A glutamate near the end of a helix sits at the heart of this site, held in the starting model by a lysine and an arginine from an antibody heavy chain. It belongs to the target, a bacterial DUF3343 domain-containing protein, of which the sequence here may be a single domain. Everything said here about structures and binding comes from computational prediction, not measurement.

Target sequence: MESNVLYLFKNTRAVILAQKSIIKLNLKCLIIPVPRTISSECGMCIETKKSNEELIDKTLDELGIYYHKK

Starting antibody Fv: VH: QVHLVQSGSELKKPGASVKVSCKASGYTSTIFILKWVRQAPGQGLEWMGWIMPEYRISAYAQGFTGRFVFSLDTSVDTAFLEISSLKTEDTGIYYCATRIEVPDPDDPGGYKQSSVWGRGTLVTVSS VL: QSVLTQPPSASGTPGQSVNISCSGSSSNIGDMYVYWYQQLPGTAPKLLIYRNDERASGVPDRFSGSKSDTSASLAISGLRSEDEADYYCATYDMDQGTSLFGGGTKLTVL

Computed backbone of the complex, before any changes:
């Protein structure tokens, strides 16, 4: 069973930029609240299938977006 | 190794069109994004936009959304920049470029980035 | 003027160190990775620094990048005559929705 991966960003503008870029690739993703197991602070992140990881990583790298994966 | 070979200089009159080619060779499957960059005479660099060859998705920078079209002919691994309704301010050198990952000799299993650029195509637009 | 502001020129003598600055804003340098490109006279540009401070393949360790707040800096130590070139910072700008180059800095070595 394929798991999900979470992408965390510096701020909301970065999340939205990343989501728009992922949607242009015709990939599915969700904007969800950052799970409390990862951070006690409020914030949003992107959840997607692990199979999308390589393409999303390359795209975010080309944009120059700071991100962390969980 | 990836190499980008660009077409030769062009001399055009205002109102004409030009199509600059950028032929890729070597490990062309490693090209994720191909970018186009303009440099007017004696001026700095400008990002024009990019194309993702595998997905045939393009994006154009502000100011390049009208007369500029990126396209591909994957049968010969060649990208094109077409500029229509040429103006004298379109005079400059046009580069195609990409960033690639190469093995890092100082960190086994690691990678560094490098860039690959065509030599540039001079487009001169004058009456 | 350019959104990413660089000094138009810089100079030094062989063996000196120089810094080339790049001033931006929170919509670009503040939140996005910075890249540096070198353009030798009569040639295409090449990548020097990516992700703020990572040297591209084949780039000597006398080149280094850094950033603080909304500014970035390219440092060149042990200047050599072959370092005479134009240097450009680059980053994505979220307000314009595009990547940008700085205006460029012409470095003269003696």

Numbering runs sequentially along each chain, not by an antibody scheme. That glutamate is target E62. The heavy chain covers its helix and nearby L25, while the light chain reaches the loop from G64 to Y66 and the stretch from K10 to L17. Each mutant is built on and compared with the template, the best design so far.

## Heavy-chain I57Y

Heavy-chain I57, in CDR-H2, packs against target L25. With I57Y, predicted binding holds steady. The tyrosine rests on target K24 instead, and contact with target T59 passes from heavy-chain F32 to M52. The exchanges seem to balance, and the template is unchanged.

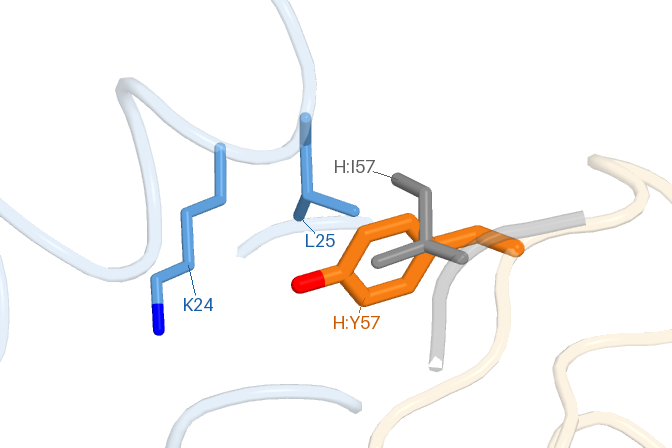
Heavy-chain I57Y beside target K24 and L25, with the old side chain gray, the new one orange and target residues blue. The close-ups each come from a single predicted structure, whose polar contacts are dashed; the text counts only contacts that most of the models share.

## Heavy-chain M52D

Heavy-chain M52 also leans on target L25 from CDR-H2. M52D modifies the binder, and its predicted affinity falls sharply. The mutant has no reliable docked arrangement and is set aside. A carboxylate is costly to strip of water, and a leucine neighbor probably offers nothing in return.

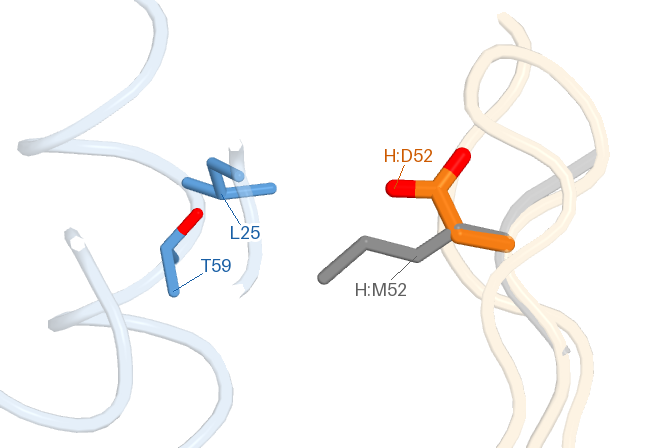
Heavy-chain M52D, laid onto the template's pose, with target L25 and T59.

## Heavy-chain R99K with light-chain N52T and Y92I

Heavy-chain R99, in CDR-H3, forms a salt bridge with target E62 and a hydrogen bond to the D61 backbone. Light-chain N52 hydrogen-bonds to target Y66, and light-chain Y92 covers target L17 and L63. For the mutant combining R99K, N52T and Y92I, computed binding deteriorates.

Its placement is uncertain, and the template stays. Lysine lacks arginine's broad hydrogen-bonding head, and isoleucine covers less surface than tyrosine, but no single mutation can be blamed.

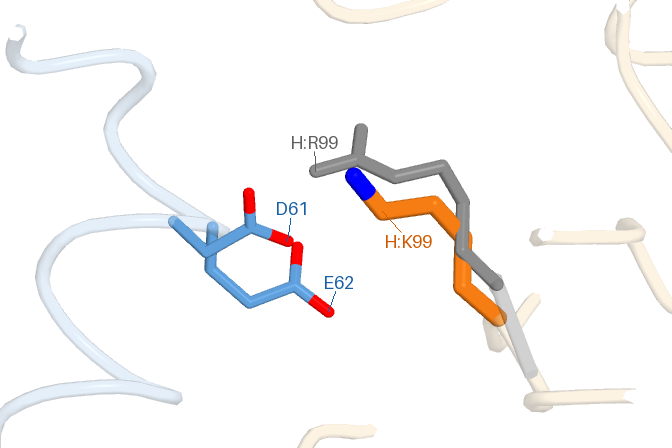
Heavy-chain R99K with target D61 and E62.

## Heavy-chain K35L and I57G with light-chain D31K

Heavy-chain K35, in CDR-H1, pairs with target E62, and heavy-chain I57 touches target L25. Light-chain D31, in CDR-L1, makes a salt bridge to target K10 and a hydrogen bond to N11. In the mutant carrying K35L, I57G and D31K, the modelled interaction is greatly weakened.

No dependable complex emerges, and none of the mutations is kept. Removing a charge partner of E62, deleting a packing side chain and placing a positive charge near K10 could each contribute.

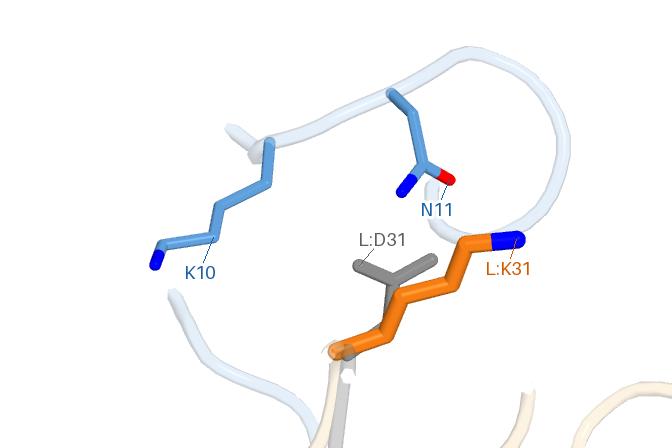
Light-chain D31K with target K10 and N11.

## Light-chain Y33W

Light-chain Y33, in CDR-L1, lies against target G64, I65 and Y66, and its backbone hydrogen-bonds to that of G64. Mutant Y33W is predicted to be strongly affinity-lowering. The model cannot place it with confidence, and tyrosine stays. The larger indole may fit poorly where the two backbones come so close.

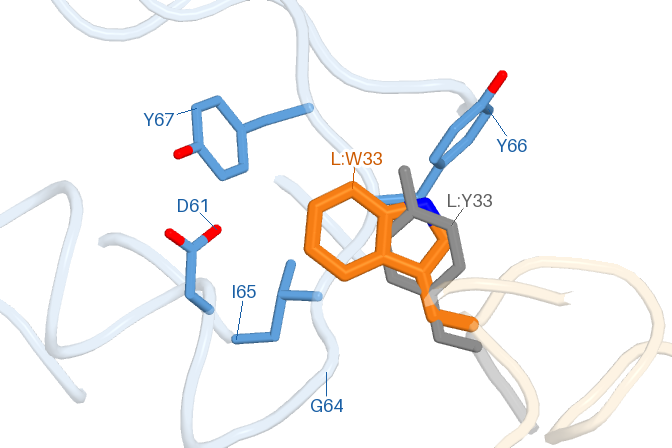
Light-chain Y33W with target D61 and G64 through Y67.

## Light-chain M32S

Next door, light-chain M32 packs against target I65. With M32S, predicted binding weakens greatly. The mutant finds no settled position and is dropped. Small, polar serine presumably cannot supply the nonpolar cover that methionine gives the isoleucine.

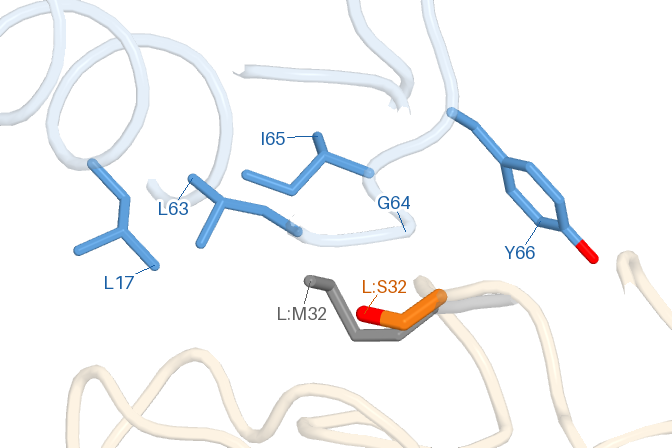
Light-chain M32S with target L17, L63, G64, I65 and Y66.

## Light-chain Y33D

Y33D replaces the light-chain ring that lies along target G64 to Y66 with a short acid. The binder's computed affinity falls steeply. Its docking is unresolved, so the template stands. Aspartate offers little packing surface and may be repelled by nearby target D61.

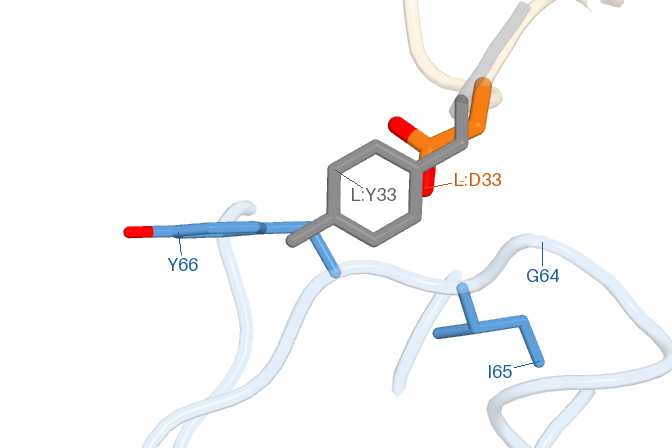
Light-chain Y33D with target G64, I65 and Y66.

## Light-chain N52L

Light-chain N52, in CDR-L2, hydrogen-bonds to target Y66. For the N52L mutant, binding is expected to persist about unchanged. Leucine only grazes Y66, and light-chain G30 loses its backbone hydrogen bond to target K10. Neither bond appears essential in this setting, but with no gain the mutation is not adopted.

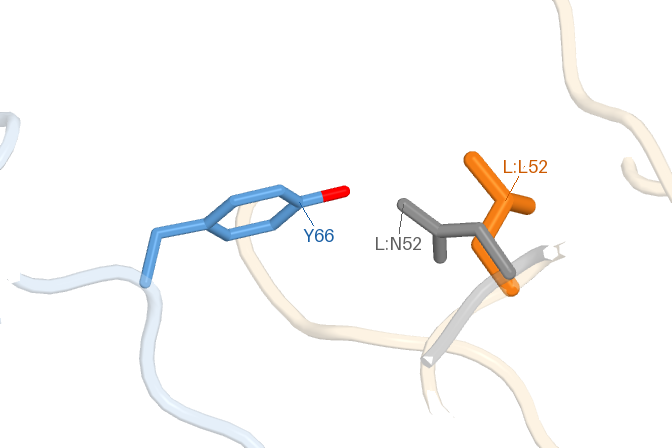
Light-chain N52L with target Y66.

## Light-chain M32I

M32I puts a branched hydrophobic residue where light-chain methionine meets target I65. In this mutant, the predicted interaction is weakened. Isoleucine touches both G64 and I65, yet light-chain Y33 loses its packing on I65 and light-chain Y35 its packing on G64.

Branching near the backbone may displace these neighbors. Taken with the serine result, this suggests a need for a flexible nonpolar chain, and methionine stays.

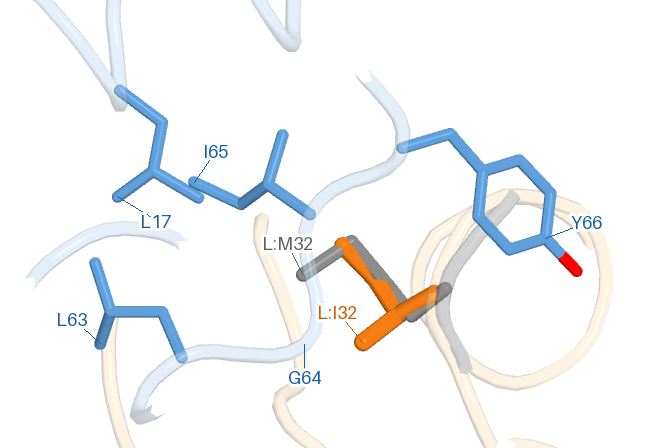
Light-chain M32I with target L17, L63, G64, I65 and Y66.

## Light-chain M94V

Light-chain M94, in CDR-L3, packs against target R13 and hydrogen-bonds to it through its own backbone. Mutant M94V is classed by the prediction as affinity-lowering. It yields no trustworthy pose and is discarded. Valine may be too short or too rigid to lie along the arginine.

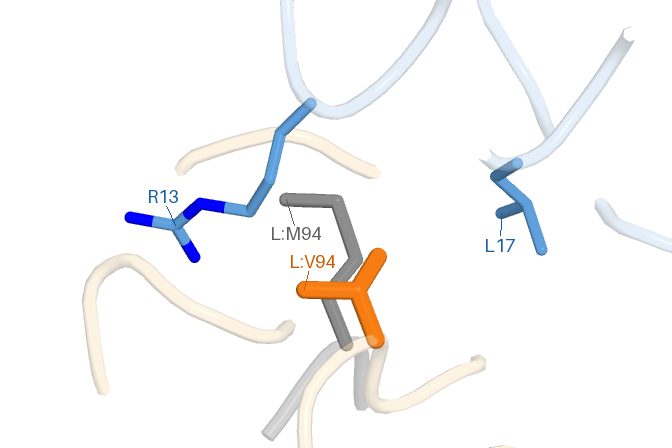
Light-chain M94V with target R13 and L17.

## Light-chain D31G

D31G removes the light-chain carboxylate that engages target K10 and N11. With this mutation, modelled binding weakens. Glycine scarcely reaches K10, N11 or Y66. Hydrogen bonds also vanish from light-chain G30 to K10, and from light-chain N52 and K67 to Y66.

The aspartate, which is retained, probably steadies this whole edge of the interface in addition to pairing with the lysine.

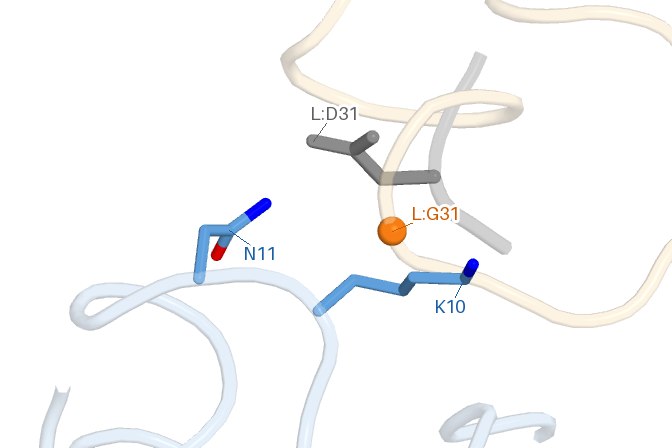
Light-chain D31G with target K10 and N11.

## Heavy-chain I57V

I57V shortens the heavy-chain isoleucine that contacts target L25. The binder's predicted affinity holds steady. Valine settles against target K24, as tyrosine did, so the position seems to accept either neighbor and a range of sizes. The template keeps isoleucine.

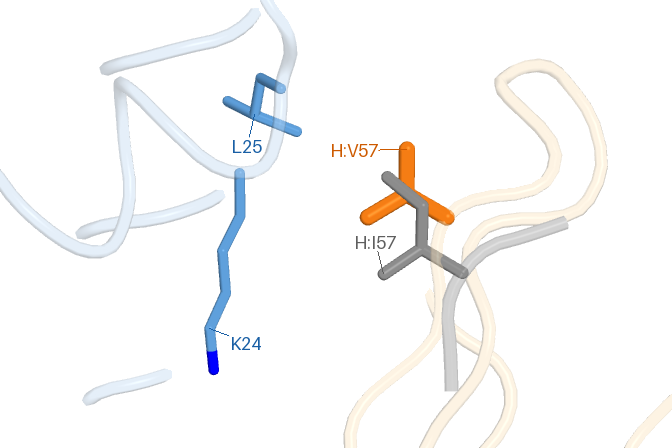
Heavy-chain I57V with target K24 and L25.

## Light-chain M94L

M94L offers a residue of similar size to the light-chain methionine lying against target R13. For this mutant, binding is predicted to deteriorate. No convincing complex is found, and methionine remains. Since valine and leucine both fall short, the slender, unbranched shape probably matters more than hydrophobicity alone.

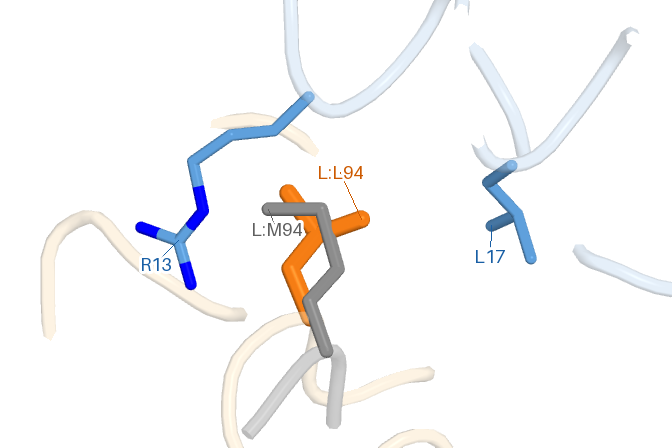
Light-chain M94L with target R13 and L17.

## Light-chain Y33F

Y33F removes only the hydroxyl from the light-chain tyrosine lying on target G64, I65 and Y66. In this mutant, the computed interaction is much weakened. Its binding mode is undetermined, and it is not kept.

The contacts do not explain this, since the tyrosine's hydrogen bond uses its backbone. A polar tip near target D61 may matter, but that is conjecture.

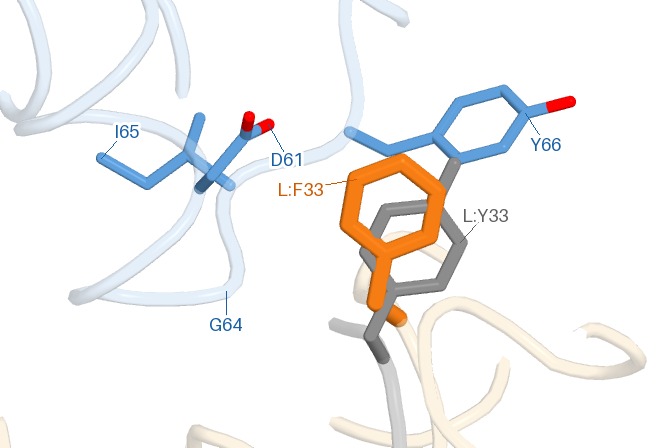
Light-chain Y33F with target D61, G64, I65 and Y66.

## Heavy-chain E54K

Heavy-chain E54, in CDR-H2, has no lasting contact with the target. Mutant E54K is predicted to be affinity-enhancing and becomes the template.

The lysine has no stable partner either, while heavy-chain F32 loses touch with target T59 and heavy-chain Q113 loses its hydrogen bond to target D61. Direct contacts therefore do not account for the gain. The charge reversal might act at a distance, suiting the acidic side chains on the target helix, or it might alter the loop's shape.

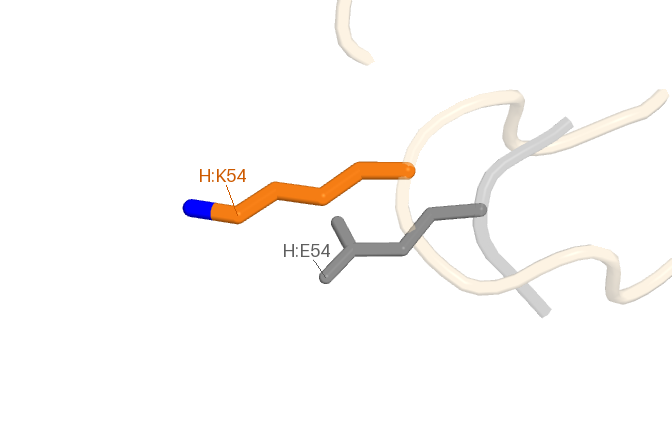
Heavy-chain E54K, with no target residue close enough to be drawn.

## Heavy-chain I33Y

Heavy-chain I33, in CDR-H1, packs against target E62. With I33Y, predicted binding improves. Tyrosine keeps that contact and extends to target T59, and heavy-chain E101 gains a salt bridge with target K58.

The longer aromatic side chain likely covers more of the helix, and its hydroxyl suits a partly polar surface. I33Y joins E54K in the template.

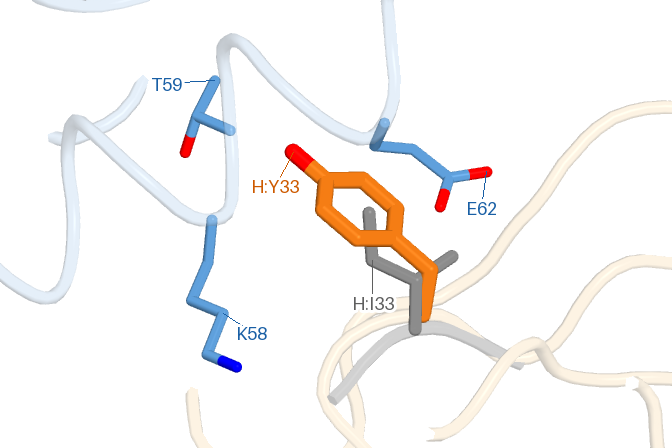
Heavy-chain I33Y with target K58, T59 and E62.

## Light-chain Y35I

Light-chain Y35, in CDR-L1, hydrogen-bonds to the backbone of target D61 and packs against G64. Y35I modifies the binder, and its expected affinity holds about steady. Isoleucine makes no persistent target contact, which suggests that the tyrosine's contacts add little in this template. The mutation is not carried forward.

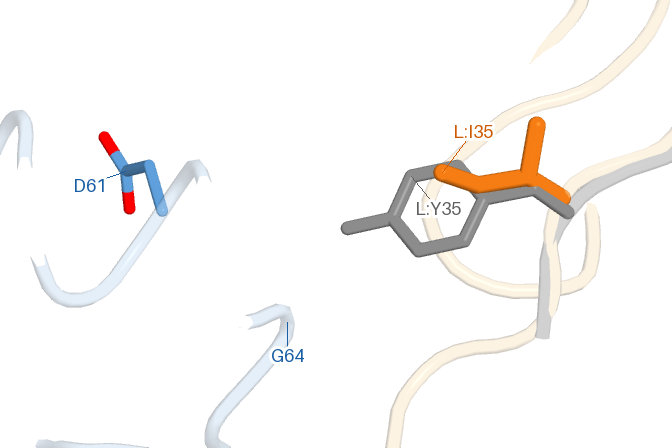
Light-chain Y35I with target D61 and G64.

## Heavy-chain M52I with light-chain Y33R and N52D

Heavy-chain M52 packs against target L25. Light-chain Y33 lies along target G64 to Y66, bonded backbone to backbone with G64, while light-chain N52 has no stable contact in the current template. For the mutant combining M52I, Y33R and N52D, computed binding improves, and it becomes the template.

Light-chain R33 keeps the backbone bond and the packing on G64 and Y66, and adds a salt bridge to target D61. Light-chain D52 hydrogen-bonds to Y66, while heavy-chain I52 only brushes L25. Heavy-chain K35 stops packing against E62, and the bridge from heavy-chain E101 to K58 is lost.

Arginine plausibly suits this spot because its long stem can pack while its charged tip reaches D61, a combination that tryptophan, aspartate and phenylalanine lack. The three mutations arrive together, however, so none can be credited alone.

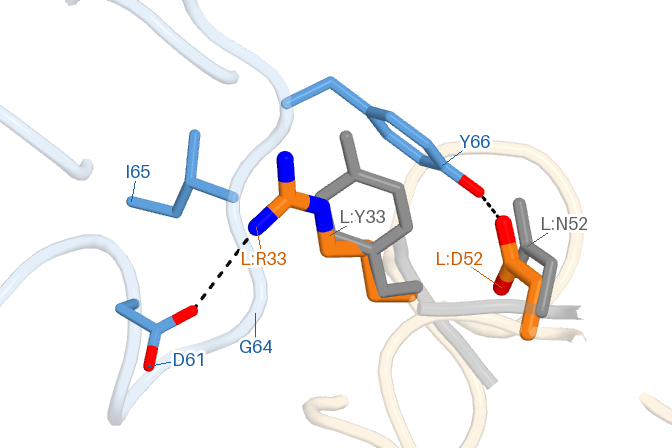
Light-chain Y33R and N52D with target D61, G64, I65 and Y66.

## The resulting design

The best design overall carries heavy-chain I33Y, M52I and E54K with light-chain Y33R and N52D. It is predicted to bind far better than the starting antibody, and its interface is modelled with confidence.

Final sequence: VH: QVHLVQSGSELKKPGASVKVSCKASGYTSTIFYLKWVRQAPGQGLEWMGWIIPKYRISAYAQGFTGRFVFSLDTSVDTAFLEISSLKTEDTGIYYCATRIEVPDPDDPGGYKQSSVWGRGTLVTVSS VL: QSVLTQPPSASGTPGQSVNISCSGSSSNIGDMRVYWYQQLPGTAPKLLIYRDDERASGVPDRFSGSKSDTSASLAISGLRSEDEADYYCATYDMDQGTSLFGGGTKLTVL

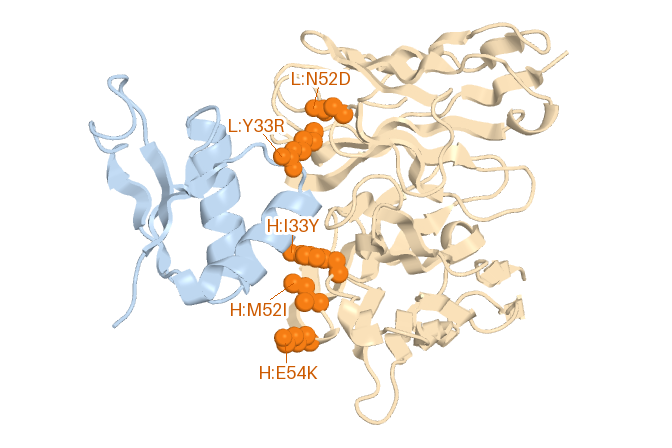
The whole final complex, with the target pale blue, the binder pale orange and side chains that differ from the start as orange spheres.

## What this target wants

The predictions favor positive charge around target D61 and E62. In the final model, heavy-chain K35 and R99 pair with E62, and light-chain R33 and R51 with D61. Tyrosine is preferred over isoleucine at heavy-chain 33, where it covers T59 and E62 and hydrogen-bonds to T59. Lysine is preferred over glutamate at heavy-chain 54, despite making no steady contact.

The basic side of the site is matched by acids, with light-chain D31 at target K10 and light-chain D95 at R13, though only D31 is tested. The models favor flexible methionines at light-chain 32 and 94, against target I65, L17 and R13, and light-chain Y92 remains over L17 and L63. At light-chain 33 they favor a long side chain with a polar tip, either tyrosine or, alongside its companion mutations, arginine, with the backbone bonded to target G64.

Heavy-chain 57 and light-chain 35 and 52 appear more forgiving. The predictions argue against aspartate at heavy-chain 52, glycine at light-chain 31, small or branched replacements for the two light-chain methionines, and tryptophan, phenylalanine or aspartate at light-chain 33.